The target was a monooxygenase from Pseudonocardia, possibly a single domain of it: MTSTQKPQFGAATASSNMCGVTLMNNQIGYIVADILRGKEGVTVEEFPSMIRVDAKNVLIFDFDEITDIVGSEFDQTDFEEIMSTHYGRMVHFDDRTMLFANPEDAAEYIDFDLRPVD

The starting design was a minibinder of 91 residues: SKKYVYPYDYPPPKNPKLEIKVMMFVAQKVSVKQKLKMSKKELKAVLESIKKDFIKENPNLSKEELEIVDDIFDNYFVQIRYKQKFLAARQ

The site centered on the target's strand residues from S84 to H92. The binder's N-terminal loop ran along them, with Y4, Y6 and Y10 forming backbone hydrogen bonds to the target's H92, M90 and G88. Binder helix 1 lay against the target's F47, M50 and R52, helix 2 met its E81, and helix 4 reached from its Q76 and E80 to T85 and H86.

All structures and effects here were computed, by comparing modelled interfaces, and none was measured. Each trial was built on the running best, which at first was the starting design.

## Trial 1: Positions 8 and 79

The changes were Y to N at position 8 and Q to W at position 79, and predicted binding went sharply downward. Position 8, in the binder's loop, only grazed the target with either residue. On helix 4, Q79 had hydrogen-bonded to both the side chain and the backbone of the target's H86. Tryptophan rested against T85 and H86 and still bonded to the histidine, but lost the backbone bond. That loss may have mattered, although the paired changes could not be separated. The starting design stayed.

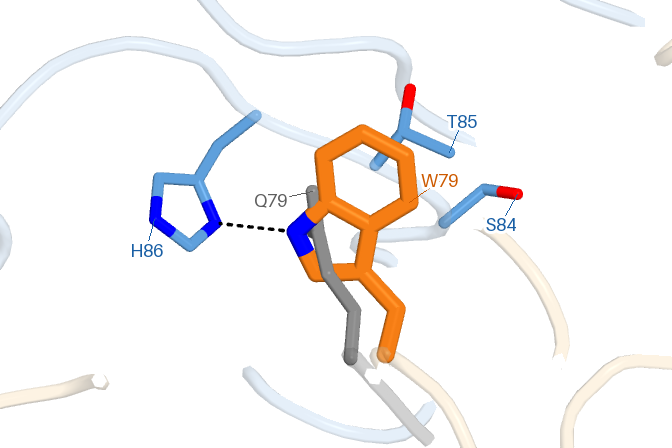
Q to W at position 79 near the target's S84, T85 and H86, with the old side chain gray, the new one orange and target residues blue. Throughout, dashed lines are the polar contacts of just the one model drawn; the text counts only contacts that most of the models share.

## Trial 2: Position 19

With the running best as the baseline, E to I at position 19 greatly lowered predicted affinity. On helix 1, E19 had formed a salt bridge with the target's R52. Isoleucine found no lasting partner, and the binder moved, losing contacts with the target's M24, S84 and Y87. A branched hydrocarbon was probably a poor neighbor for the charged arginine. The change was dropped.

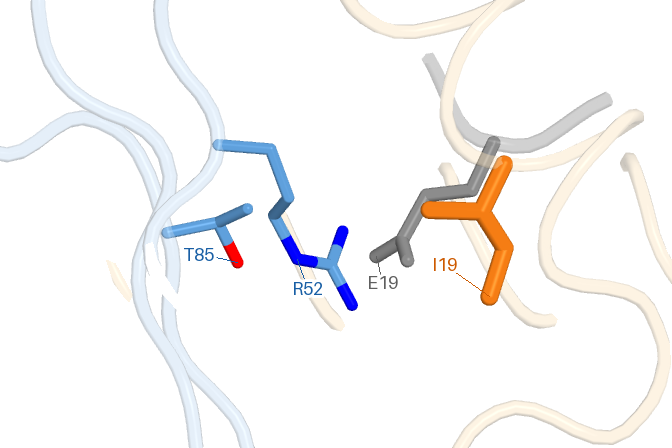
E to I at position 19, with the target's R52 and T85.

## Trial 3: Position 7

Changing P to L at position 7 was expected to make binding little different. The loop proline had touched the target's P116, whereas leucine only brushed M90. Nearby, the binder's D9 gained a salt bridge with the target's R89. Either the proline contact was worth little or gains elsewhere offset it. The running best was unchanged.

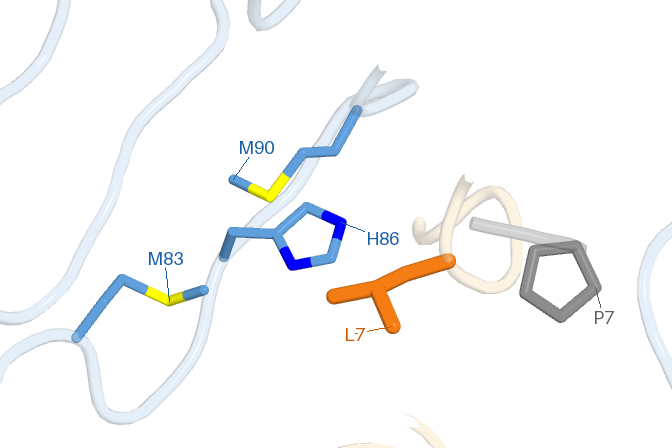
P to L at position 7 near the target's M83, H86 and M90, with the old binder laid onto the new pose.

## Trial 4: Position 9

For D to A at position 9, predicted binding moved in neither direction. Like aspartate, alanine sat against the target's P103, and it also touched R89. This loop position apparently did not need a negative charge, but removing it brought no benefit, and alanine was not kept.

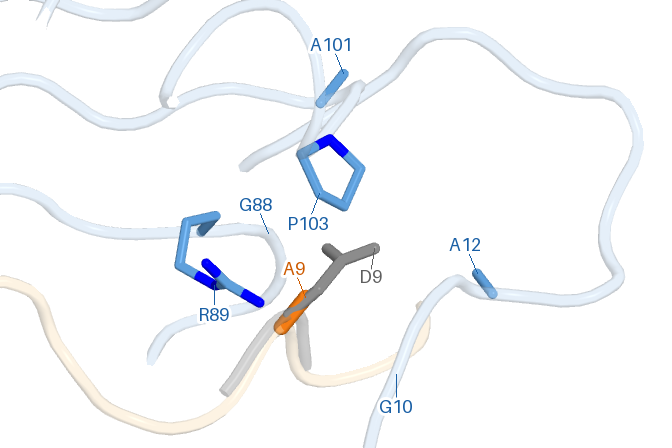
D to A at position 9, with target residues including G88, R89 and P103.

## Trial 5: Positions 3 and 75

K to R at position 3, together with N to Y at position 75, kept predicted affinity near baseline. The binder's K3 had only skimmed the target's H92 and L114, and arginine made no consistent contact. Position 75, on helix 4, did not engage the target with either residue. Side chains so far to the margin plausibly had little to contribute, and neither change was retained.

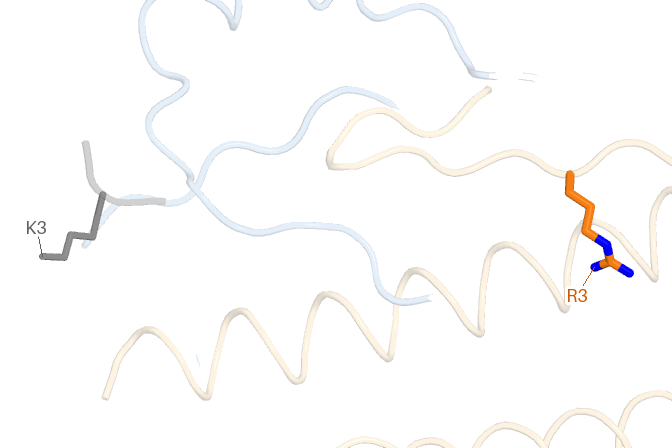
K to R at position 3, with the old binder laid onto the new pose and no target residue near enough to draw.

## Trial 6: Positions 5 and 20

Adding V to I at position 5 and I to M at position 20 left expected binding about as tight as before. In the loop, I5 kept valine's contacts with the target's V91 and I110 but not R89. On helix 1, I20 had touched the target's F47, and the longer methionine also reached T22, M50 and R52.

Meanwhile, the salt bridge between the binder's E19 and the target's R52 disappeared. Broader packing may have compensated, showing that this bridge could be lost without an overall penalty. The pair was set aside.

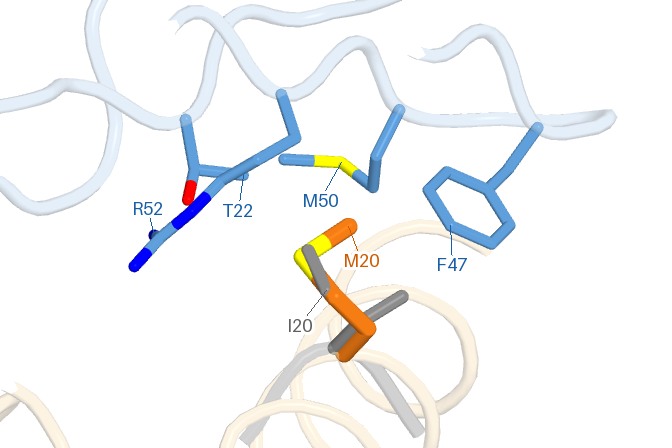
I to M at position 20 among the target's T22, F47, M50 and R52.

## Trial 7: Position 24

M to G at position 24 produced no clear trend in predicted binding. This helix 1 methionine had nestled against the target's F47 and M50, while glycine hardly reached S49 and M50. The binder repositioned and again lost the E19 salt bridge, but its V5, Q28 and Y82 found the target's V117, S49 and H92, respectively. Those contacts perhaps made up for the missing side chain. Methionine stayed.

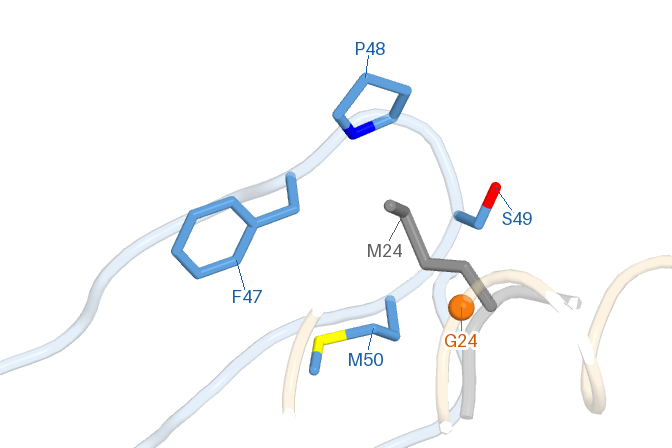
M to G at position 24 beside the target's F47, P48, S49 and M50.

## Trial 8: Position 19

Relative to the running best, E to F at position 19 lowered predicted affinity. The ring replaced the salt bridge with only glancing contact against the target's T22, R52 and T85, and the binder's M24 and A27 lost contacts further along helix 1. The cost was smaller than with isoleucine, but both results suggested that a hydrophobic residue offered too little here to replace glutamate. E19 was retained.

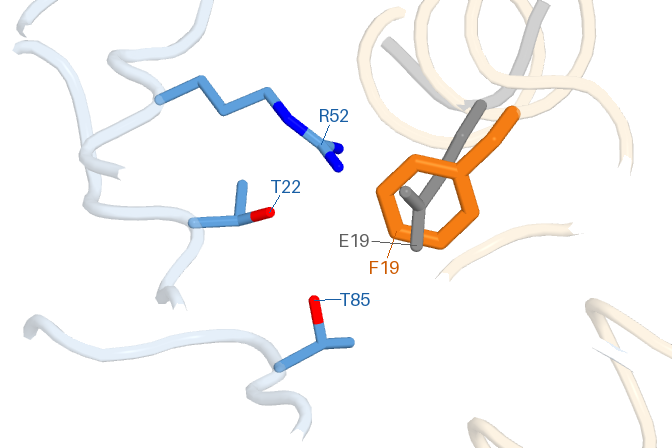
E to F at position 19 near the target's T22, R52 and T85.

## Trial 9: Positions 9 and 83

Adding D to P at position 9 and K to R at position 83 was expected to make binding tighter. Proline kept the contact with the target's P103 and added R89, while the backbone of the binder's Y6 gained a hydrogen bond to R89. On helix 4, arginine preserved lysine's salt bridge with the target's E80 and its bonds to the backbone of E80 and M83, and also reached the backbone of S84.

Arginine's broad, charged end can donate hydrogen bonds in several directions, and proline may have steadied the loop. Alanine had made the same contacts at position 9 without benefit, but neither new residue was tested alone. Both were carried forward in the new running best.

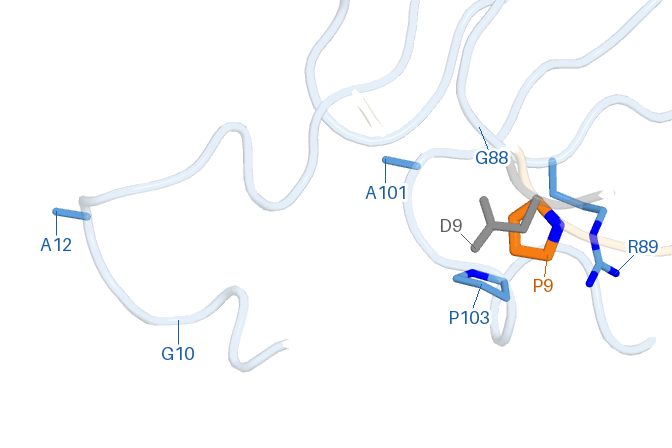
D to P at position 9, with target residues including G88, R89 and P103.

## Trial 10: Position 79

For Q to F at position 79, the direction of predicted binding was steeply downward. Phenylalanine lay against the target's M83, T85 and H86, but could not reproduce glutamine's hydrogen bonds to H86. Helix 2 also lost contacts with the target's E80 and E81. Consistent with the tryptophan trial, this suggested that aromatic bulk could not stand in for a polar group bonded to the strand backbone. Glutamine stayed.

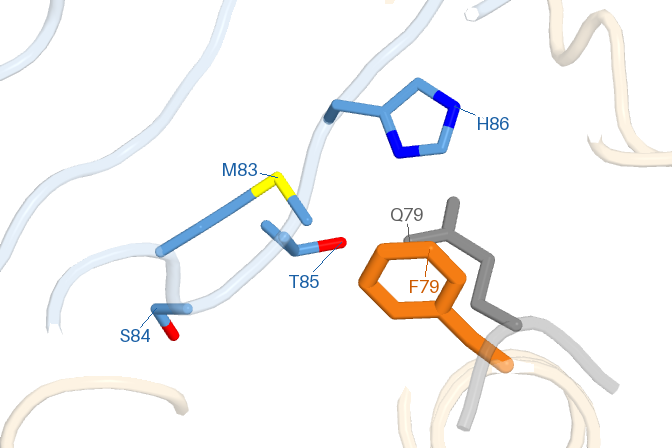
Q to F at position 79 against the target's M83, S84, T85 and H86.

## Trial 11: Positions 3 and 83

Against the running best, K to L at position 3 with R to M at position 83 reduced predicted affinity by a large margin. In that baseline, the binder's K3 rested on the target's F93 and Y109, whereas leucine merely grazed L114. Methionine still touched the target's E80 and M83, but lacked arginine's salt bridge and its hydrogen bonds to the backbone. Losing that polar network was a likely cause, though position 3 may have shared the blame. Both changes were discarded.

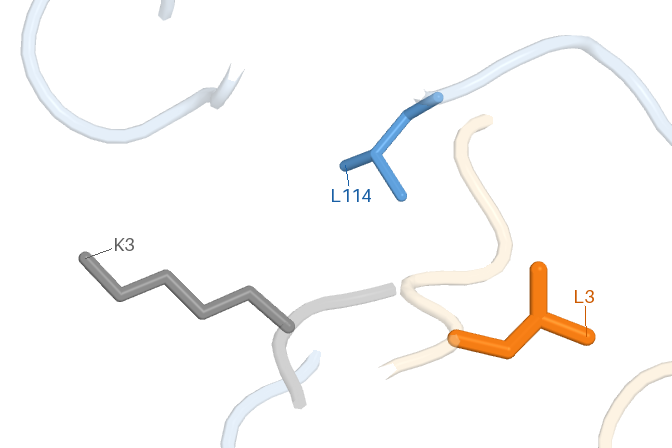
K to L at position 3 near the target's L114, with the old binder laid onto the new pose.

## Trial 12: Positions 10 and 86

Introducing Y to L at position 10 and F to Y at position 86 was predicted to make binding weaker. Leucine kept the loop's backbone bond to the target's G88 and its contact with H86, but no longer reached Y87. On helix 4, tyrosine stayed against the target's Q76 and H92 but lost E80. The backbone pairing between the binder's Y6 and the target's M90 also broke. A looser fit along the strand could explain the decline, though neither change could be singled out. Neither was kept.

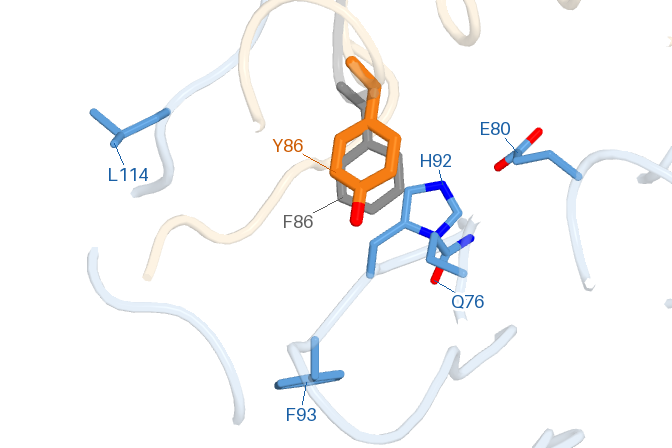
F to Y at position 86, with target residues including Q76, E80 and H92.

## Trial 13: Position 6

With Y to E at position 6, predicted binding went upward. Tyrosine had rested against the target's H86, M90 and H92. Glutamate gave up the H92 contact but hydrogen-bonded to H86 and added a bond to the M90 backbone, while the existing main-chain bonds to R89 and M90 held. The binder's Q79 also gained a hydrogen bond to the target's T85, and its V5 reached A106.

A carboxylate can accept hydrogen bonds from both histidine and backbone amides, which probably suited this spot better than a large ring. E6 joined P9 and R83 in the new running best.

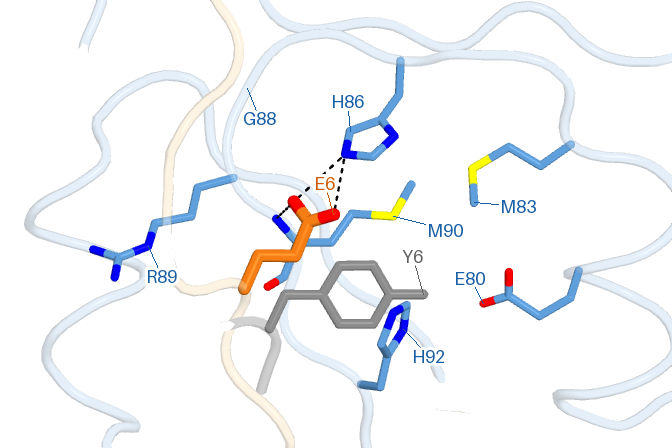
Y to E at position 6, with target residues including H86, R89, M90 and H92.

## Trial 14: Positions 5 and 19

V to I at position 5 with E to P at position 19 left predicted affinity far below baseline. The complex could not be modelled reliably, so no new contacts could be read. Previously, V5 had sat among the target's V91, A106, Y109 and I110, and E19 had paired with R52. Isoleucine at position 5 had been tolerated in an earlier pair, so suspicion fell on proline, which removes the charge and tends to disrupt helices. The running best stood.

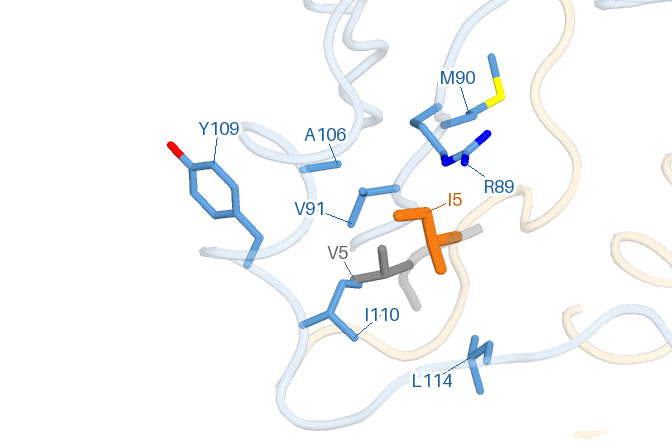
V to I at position 5, with target residues including V91, A106, Y109 and I110.

## Trial 15: Position 33

Changing K to L at position 33 was expected to make binding much weaker. On helix 2, lysine had lain against the target's E81, while leucine made no sustained contact. The binder settled differently, gaining contacts through helix 1 but losing Q79's hydrogen bond to the target's T85. No salt bridge had been seen for K33, yet its positive charge near the acidic E80 and E81 may have helped position the binder. Lysine was kept.

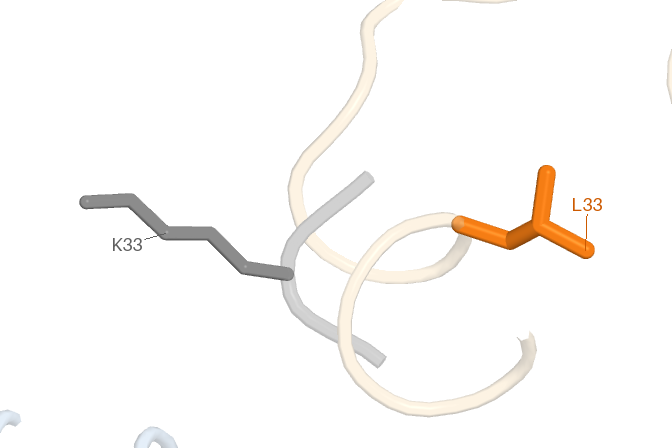
K to L at position 33, with the old binder laid onto the new pose and no target residue within drawing range.

## Trial 16: Position 86

F to I at position 86 left predicted binding roughly level. Phenylalanine had touched the target's Q76 and H92, and isoleucine held neither contact. Elsewhere on helix 4, R90 gained a hydrogen bond to the backbone of the target's F93, while Q79 lost its bond to T85. The ring appeared dispensable in this design, but its replacement offered no advantage and was not adopted.

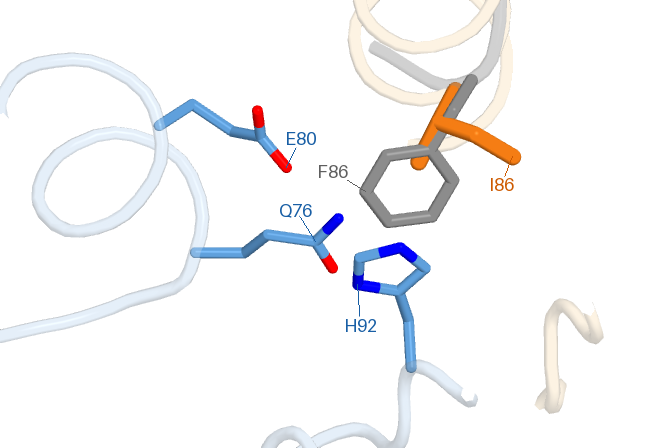
F to I at position 86 near the target's Q76, E80 and H92.

## Trial 17: Positions 9 and 76

Compared with the running best, P to N at position 9 with Y to R at position 76 lowered predicted affinity sharply. Asparagine kept the contact with the target's P103 and bonded to the R89 backbone. On helix 4, arginine exchanged tyrosine's contact with the target's T85 for a hydrogen bond to S84. However, the binder's E6 lost its added bond to the target's M90 backbone, and V5 lost A106. These small shifts did not clearly explain so large a drop, and both changes were dropped.

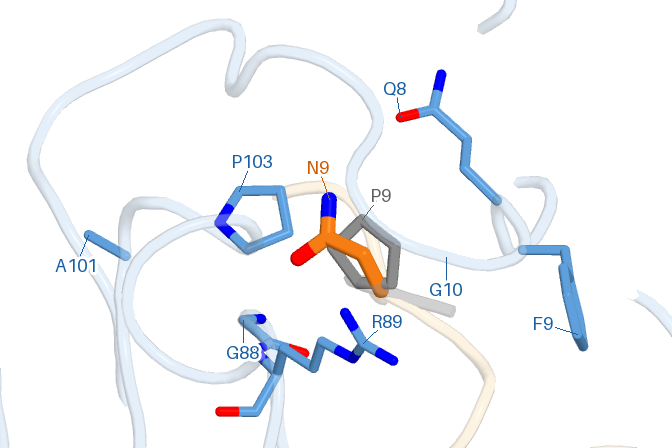
P to N at position 9, with target residues including G88, R89 and P103.

## The final design and what the target favors

The best design overall came from trial 13 and carried Y to E at position 6, D to P at position 9 and K to R at position 83: SKKYVEPYPYPPPKNPKLEIKVMMFVAQKVSVKQKLKMSKKELKAVLESIKKDFIKENPNLSKEELEIVDDIFDNYFVQIRYRQKFLAARQ

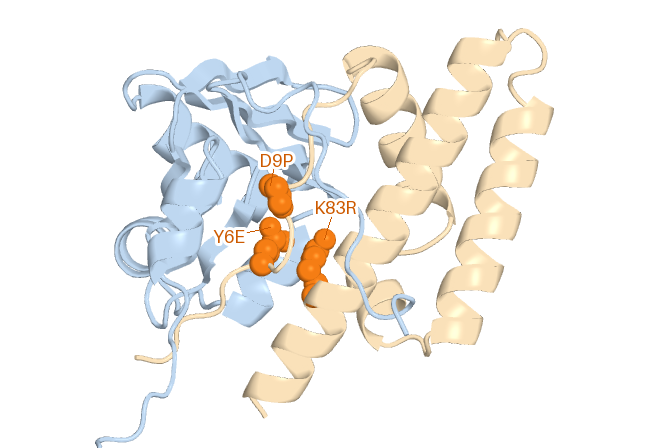
The whole final complex, with the target pale blue, the binder pale orange and side chains that differ from the start as orange spheres.

Its interface was modelled with confidence, and it was predicted to bind more tightly than the starting design.

The predictions favored a binder loop paired through its backbone with the target's G88, M90 and H92, supported by well-placed polar side chains. Around the target's H86, they favored glutamate at binder position 6 and glutamine at position 79. They also favored glutamate at position 19, facing the target's R52, and lysine at position 33, beside E81. Arginine at position 83, engaging the target's E80 and nearby backbone, and proline at position 9, against P103, were favored as a pair.

Hydrophobic contacts from binder positions 5, 20 and 24 completed the interface, although these positions, like 7 and 86, tolerated some change. The predictions argued most strongly against hydrophobic replacements at positions 19, 33 and 79, and probably 83, where a charge or hydrogen bond appeared to be worth more than nonpolar bulk.